# Designing a minibinder for a cyclic nucleotide-binding domain

The target is a cyclic nucleotide-binding domain-containing protein from Actinomycetota. The site spans its N-terminus, a helix end, several strands and the loops between them.

Target sequence: MSKARYLEHLRNVPMFANCTKKQLDQVARIVTELQISKGTNLMVEGEMVHEFVIIESGTASVRIGGRKVATVGRGDVVGELALILRRPRTATVTADTDLNVLVVDERSFNTLLDDVPGLARQLLHTVAARMADNAKPAQLLN

Starting 80-residue binder: MTYTDDDIPASLRSRLIGRLRIRAFVLGQLVVVDAVRFDDDEPPIRVTFVFRSSRPLTRADRRRIRRLARKAERIVREAA

A model of the two together, with the target as the first chain:
Amino acid sequence: MSKARYLEHLRNVPMFANCTKKQLDQVARIVTELQISKGTNLMVEGEMVHEFVIIESGTASVRIGGRKVATVGRGDVVGELALILRRPRTATVTADTDLNVLVVDERSFNTLLDDVPGLARQLLHTVAARMADNAKPAQLLN
Amino acid sequence: MTYTDDDIPASLRSRLIGRLRIRAFVLGQLVVVDAVRFDDDEPPIRVTFVFRSSRPLTRADRRRIRRLARKAERIVREAA
Repeated sequence: MSKARYLEHLRNVPMFANCTKKQLDQVARIVTELQISKGTNLMVEGEMVHEFVIIESGTASVRIGGRKVATVGRGDVVGELALILRRPRTATVTADTDLNVLVVDERSFNTLLDDVPGLARQLLHTVAARMADNAKPAQLLN
Repeated sequence: MTYTDDDIPASLRSRLIGRLRIRAFVLGQLVVVDAVRFDDDEPPIRVTFVFRSSRPLTRADRRRIRRLARKAERIVREAA
């Protein structure tokens, strides 16, 4: 895969859609591509971690107190609110299928937000759109 | 009080040395060790190791993280 094709792949992620090529190169330096097996907990309620996850393919169940409250899939971001609010995860996220994901650590993401002014607005738009699409916004995505 | 990712040595959570980044982190049940070599005109060269562990990480887990980080770094540094 050429570098140009790789950077365009990252642009397909809604959060990065408006990034320039230079900004996509910065994104490529911070993300980790990961395959997660079906049945794996990628987030655990009550744990404090410093990463959030963008789902590229597959589906996962979101559980609070053992109760399934949502299914998330391609294009969804999970865990971003825990990073923003600096609070423990409020939900457990379990892979229902094999997943392909992008993982973003808090420190690298905060640096990118400082360097790419439009990125914070795009993240806000992504969260707001999800809230607008659901009757019970945001309470299901931590 | 905050429960943090203190189980992974700070020096391994994210380390940028020239065009190399080596990092380790916990994602739910997974421990991920990731090394990336950035090139100007080519896609990054990346090696990722993953293993399952319960929290909190044991001394053996931390030793494994260090070993995998050294291995991952060597692989990306030596790649053609």

All structures and binding outcomes here are computed predictions, not measurements. Each step mutates the template, the best design so far. Residues belong to the binder unless marked as the target's.

## The central strands and flanking loops

Problem 1. Gln29 hydrogen-bonds to target Asn41, Val32 packs against target Leu34, Phe38 rests on target Arg29, and Glu42 grazes target Lys3. What follows from Q29S, V32L, F38Q and E42W?

Solution. A large loss is predicted. Trp42 packs against target Lys3, Tyr6 and Ala28, and Leu32 keeps its contact, but Ser29 and Gln38 hardly reach the target. The new packing apparently cannot offset the lost contacts.

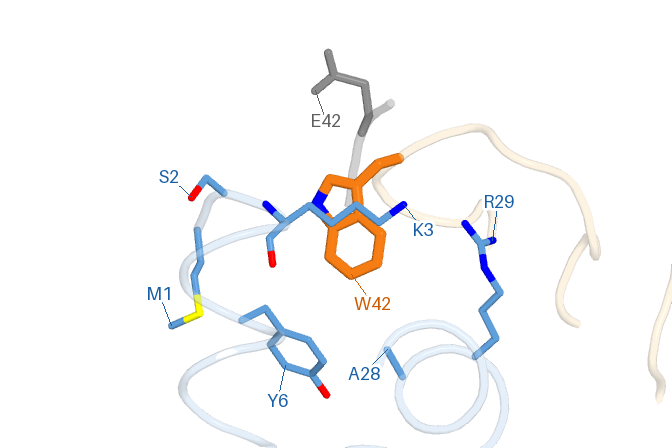
E42W near target Lys3, Tyr6 and Ala28, with the old side chain gray, the new one orange and target residues blue. These views use one predicted model apiece and draw its polar contacts as dashes; the text counts only contacts that most of the models share.

Problem 2. Arg21 hydrogen-bonds to target Arg29's backbone. Arg23 bonds to target Ile30's backbone and Thr32, and forms a salt bridge with target Asp105. Gly28 and Asp39 make backbone hydrogen bonds with target Leu42 and Lys3, respectively. How do R21K, R23W, G28T and D39I fare?

Solution. They are predicted to be strongly deleterious, leaving no reliable binding pose. Tryptophan cannot replace arginine's salt bridge, though any of the mutations may contribute.

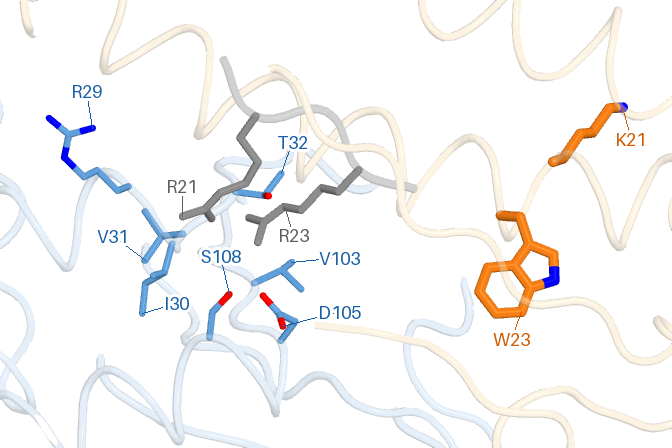
R23W and R21K, overlaid on the template's pose, near target Arg29, Thr32 and Asp105.

Problem 3. What if R23I and F38H replace the partners of target Asp105 and Arg29, respectively?

Solution. The predicted loss is again large, and the pose uncertain. Isoleucine has neither charge nor side-chain hydrogen-bond donors, a plausible cause, although His38 may share responsibility.

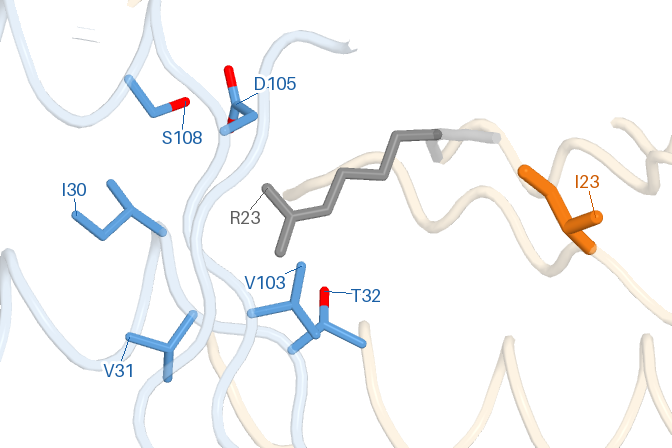
R23I, overlaid on the template's pose, near target Ile30, Thr32 and Asp105.

## The two edges of the site

Problem 4. Gln29 pairs backbone to backbone with target Asn41, while Pro43, in a loop, lies against target Met1, Ser2 and Lys3. What do Q29E and P43A do?

Solution. They bring a predicted gain and enter the template. Glu29 adds a hydrogen bond to target Asn41's side chain. Ala43 bonds to target Met1's backbone and packs against that residue and target Tyr6, while Asp41 replaces Asp40 in bonding to target Lys3. Removing proline's ring may let the loop settle differently, but either mutation could be responsible.

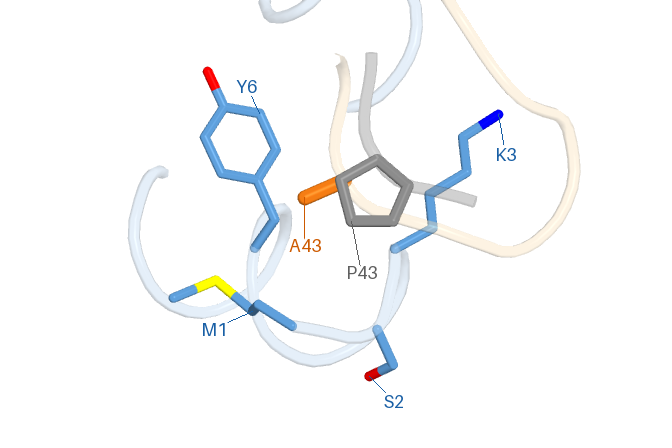
P43A beside target Met1, Ser2, Lys3 and Tyr6.

Problem 5. Asp5 touches target His50, Phe25 covers target Thr32, Glu51 and Val103, and Leu27 meets target Leu42 and Val53. With Ala43 against the target's N-terminus, how do D5E, F25I, L27I and A43G perform?

Solution. This set is predicted to be highly deleterious. Glu5 and Ile25 keep their packing partners, while Ile27 trades target Val53 for Val103. Gly43 retains the backbone bond but loses its packing, and Glu29 loses a hydrogen bond. Alanine's methyl group may matter.

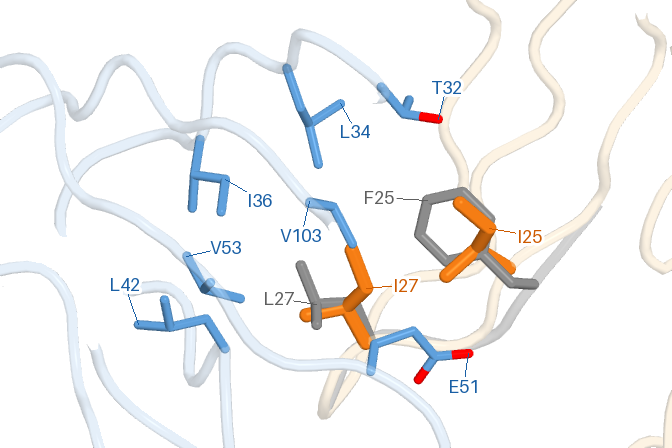
L27I and F25I among target Thr32, Leu42, Glu51, Val53 and Val103.

Problem 6. Arg23 pairs with target Asp105, Glu29 bonds to target Asn41, Phe38 contacts target Arg29, and Asp40 brushes target Lys3. What comes of R23Q, E29Y, F38Y and D40R?

Solution. A large predicted loss results, with no dependable pose. Glutamine can donate hydrogen bonds but is shorter than arginine and uncharged, one possible explanation among several.

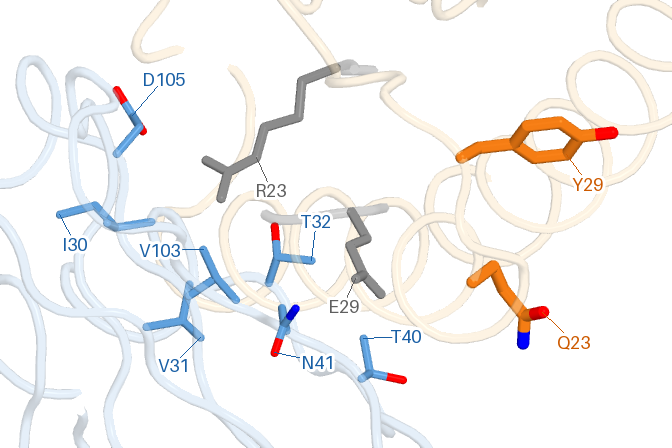
R23Q and E29Y, overlaid on the template's pose, near target Thr32, Asn41 and Asp105.

## Facing the target's helix end and adjoining strand

Problem 7. Arg21 now hydrogen-bonds to the target backbone from Arg29 to Val31 and to target Thr32, alongside Arg23. What happens with R21I and R23L?

Solution. The pair is predicted to be severely deleterious, and no convincing complex forms. The exposed carbonyls at this helix end probably need donors, which neither hydrophobic side chain offers.

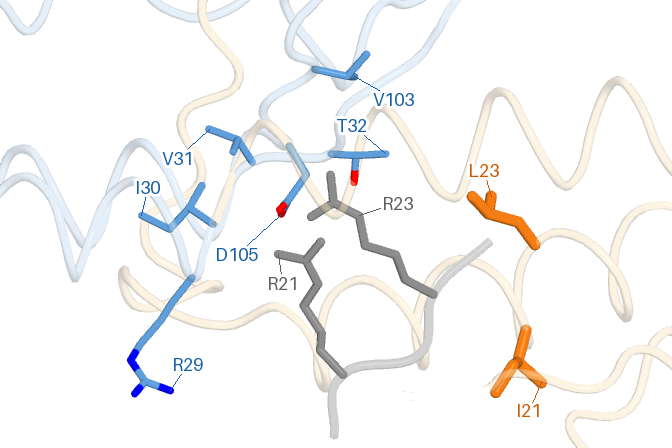
R23L and R21I, overlaid on the template's pose, near target Arg29, Ile30, Thr32 and Asp105.

Problem 8. Glu42 only skims the target's N-terminus, and Arg46 lightly touches target Tyr6, Ala28 and Val31 through Glu33. What is the effect of E42P and R46G?

Solution. The predicted loss is large, and the pose becomes unreliable. Such light contacts do not explain it. Proline may constrain the loop, or glycine may loosen the binder's strand.

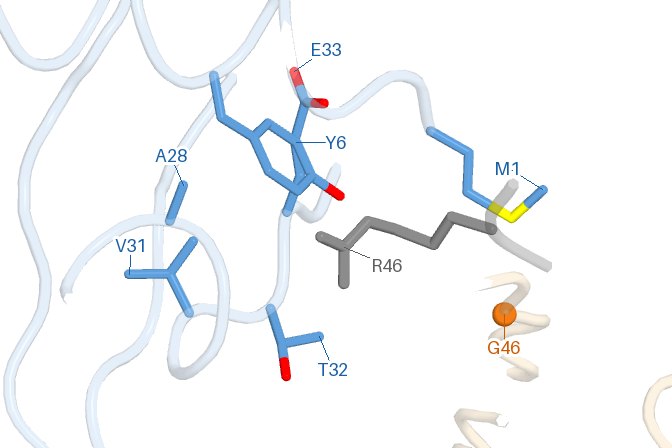
R46G near target Tyr6, Val31, Thr32 and Glu33.

## The periphery

Problem 9. Val26 grazes target Glu51 and Asp39 grazes target Lys3, while Ile65 and Ala80 make no lasting contact. How do V26P, D39E, I65V and A80P fare?

Solution. They are predicted to be beneficial, and all join the template. The mutated positions remain marginal to the interface. Arg23 gains packing against target Ile30, while Asp5 and Leu27 lose some of theirs. The contacts offer no clear explanation for the gain.

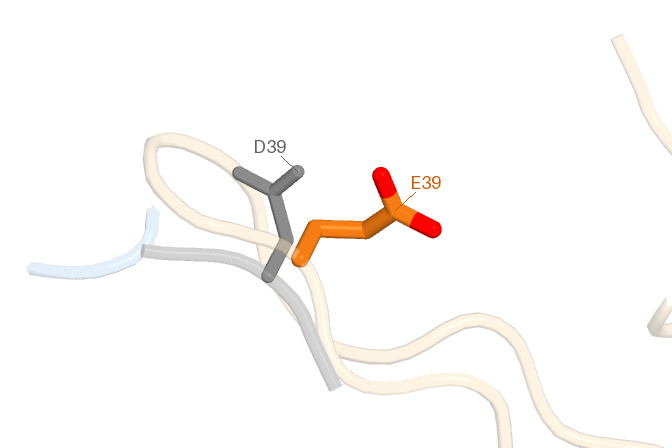
D39E, with no target residue close enough to be drawn.

Problem 10. Leu16, Ala35, Ser53 and Ser54 have no persistent target contact. What do L16R, A35V, S53A and S54A change?

Solution. The set is predicted to be neutral, so the template stays. Arg16 approaches the like-charged target Arg29, while Arg55 gains a salt bridge with target Glu47. These and other small shifts may cancel.

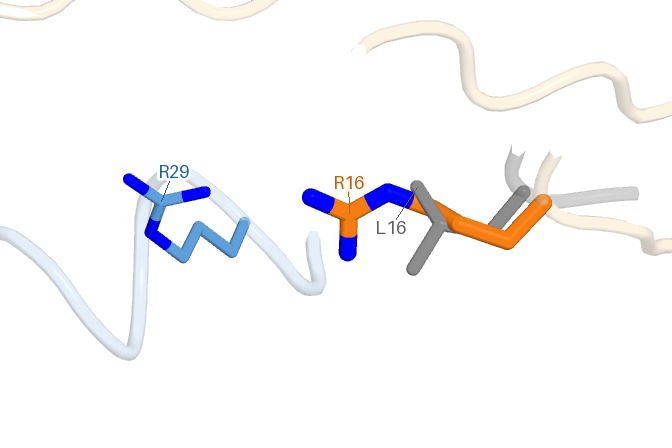
L16R near target Arg29.

## Across the binder's sheet and its loops

Problem 11. Arg23 bonds to target Ile30, Thr32 and Asp105, Pro26 skims target Glu51, Asp41 pairs with target Lys3's backbone, and Arg46 packs against target Glu33. What results from R23F, P26D, D41Q and R46M?

Solution. A heavy loss is predicted, with no trustworthy pose. Phenylalanine cannot maintain Arg23's polar bonds, and Asp26 could be repelled by target Glu51.

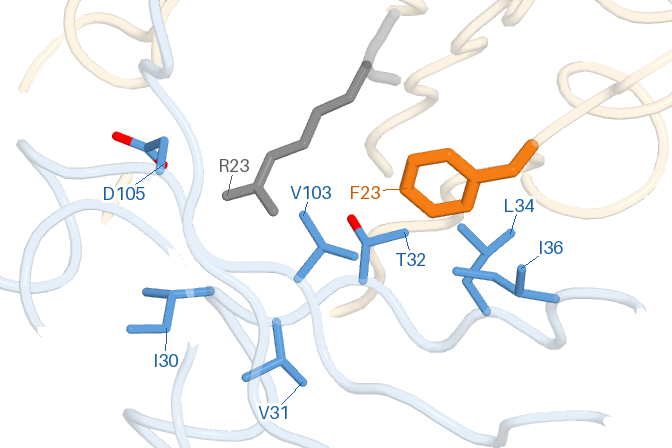
R23F, overlaid on the template's pose, near target Ile30, Thr32 and Asp105.

Problem 12. Leu27, Phe38 and Pro44 pack against target Val103, Arg29 and Tyr6, respectively, and Arg52 brushes target Thr40. How do L27F, F38M, P44L and R52Y perform?

Solution. They are predicted to be strongly deleterious, leaving the binder without a clear placement. Reshaping several packing residues together may spoil the fit, even with both central arginines present.

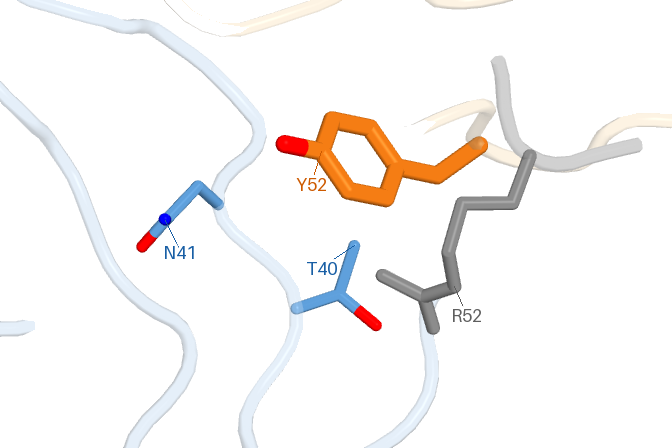
R52Y, overlaid on the template's pose, near target Thr40 and Asn41.

Problem 13. Leu30 contacts target Thr40, Asp34 bonds to target Thr32, Ala43 bonds to target Met1, and Arg55 grazes target Glu47. What about L30M, D34H, A43V and R55F?

Solution. Here the prediction is a large loss. Met30 gains packing against target Ile36 and Leu42, but His34 and Val43 lose their hydrogen bonds, and Arg21 loses those to target Val31 and Thr32. These polar contacts appear to outweigh the added packing.

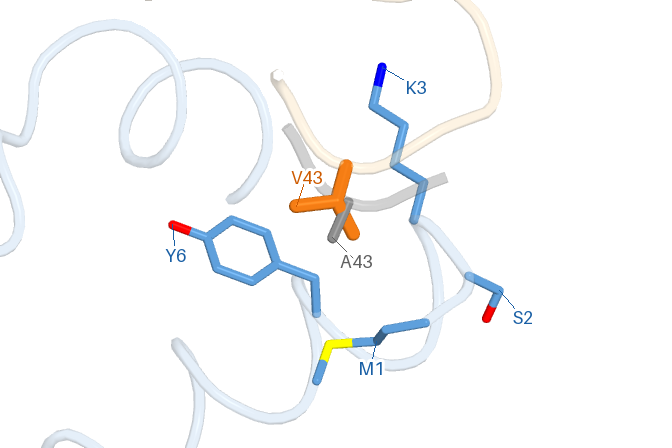
A43V beside target Met1, Ser2, Lys3 and Tyr6.

Problem 14. Pro26 lightly touches target Glu51 and Thr48 skims target Glu33 and Leu34, while Ser53 and Glu73 have no steady partner. What follows from P26L, T48I, S53A and E73A?

Solution. A predicted loss follows. Ile48 packs against target Leu34, and Arg46 exchanges packing with target Glu33 for a bond to target Val31's backbone. The contacts leave the loss unexplained, though Pro26 may help shape the binder.

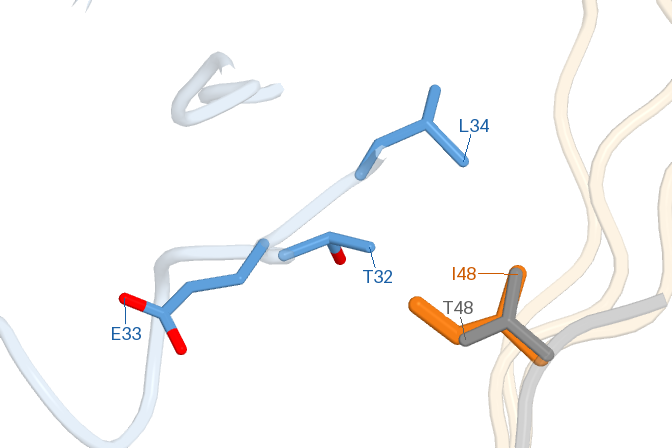
T48I near target Thr32, Glu33 and Leu34.

Problem 15. Asp34 hydrogen-bonds to target Thr32, and Asp40 just reaches target Lys3. What do D34E and D40G do?

Solution. They are predicted to be deleterious. Glu34 keeps the bond, but Arg21 loses its own to target Thr32, and Arg23 stops packing against target Ile30. The longer acid may disturb the arginines, or glycine may loosen the loop.

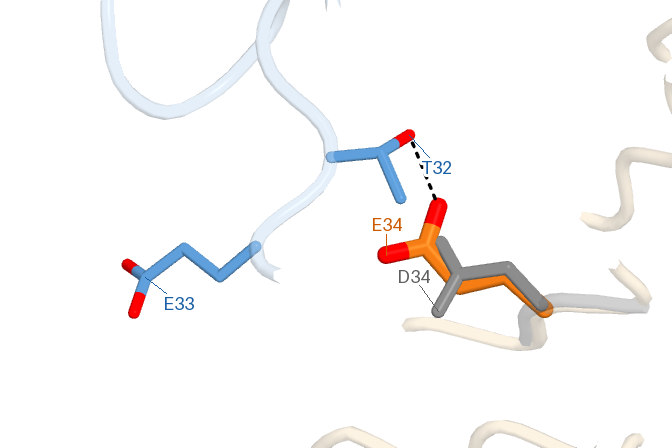
D34E beside target Thr32 and Glu33.

Problem 16. Met1 has no steady contact, Tyr3 lies on target Gly46 through Met48, Phe25 covers target Thr32, Glu51 and Val103, and Glu29 bonds to target Asn41. How do M1E, Y3V, F25N and E29W fare?

Solution. The predicted loss is large, with no credible pose. Shrinking both aromatic residues probably sacrifices packing, and tryptophan may crowd the edge of the site.

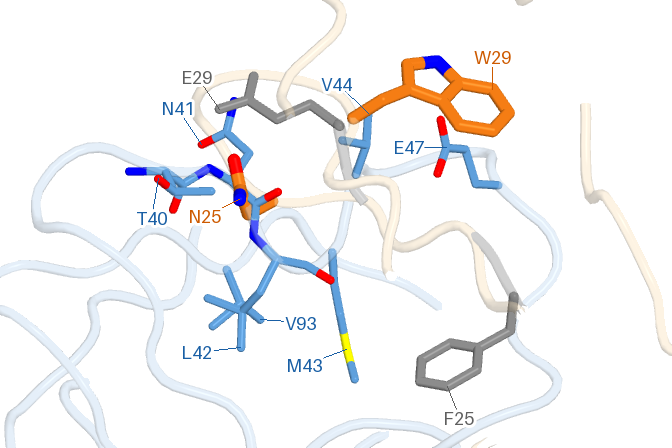
E29W and F25N, overlaid on the template's pose, near target Thr40, Asn41 and Leu42.

## What this target wants

The best design comes from step 9 and carries V26P, Q29E, D39E, P43A, I65V and A80P. It shows a large predicted gain over the start and a confidently modelled interface.

Final sequence: MTYTDDDIPASLRSRLIGRLRIRAFPLGELVVVDAVRFEDDEAPIRVTFVFRSSRPLTRADRRRVRRLARKAERIVREAP

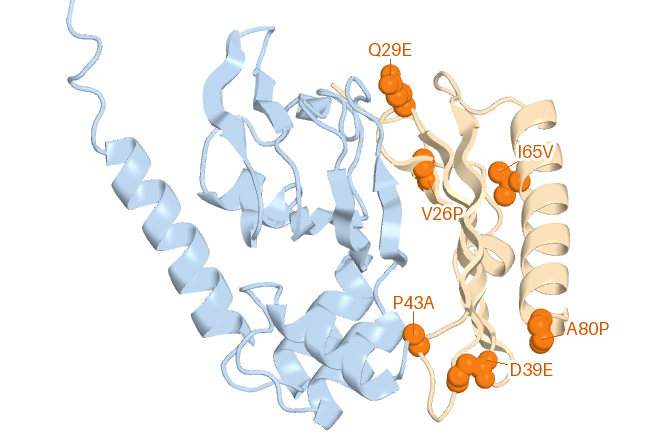
The whole final complex, with the target pale blue, the binder pale orange and side chains that differ from the start as orange spheres.

The predictions favor long, positively charged donors at positions 21 and 23, facing target Arg29 through Thr32 and Asp105. Every variant lacking Arg23 loses its pose, although that residue is never mutated alone. Nearby, the short acid Asp34 suits target Thr32.

At the edges, the favored design pairs Gly28 and Glu29 with the backbone of target Leu42 and Asn41, and Asp41 and Ala43 with that of target Lys3 and Met1. Small alanine appears to fit position 43 better than glycine or valine. Aromatic Tyr3, Phe25 and Phe38 supply packing, supported by nonpolar Leu27, Leu30, Val32 and Pro44.

Since all mutations come in groups, individual preferences remain inferences. Overall, the predictions argue against replacing the central arginines, shrinking the aromatic residues, or adding bulk at the expense of hydrogen bonds.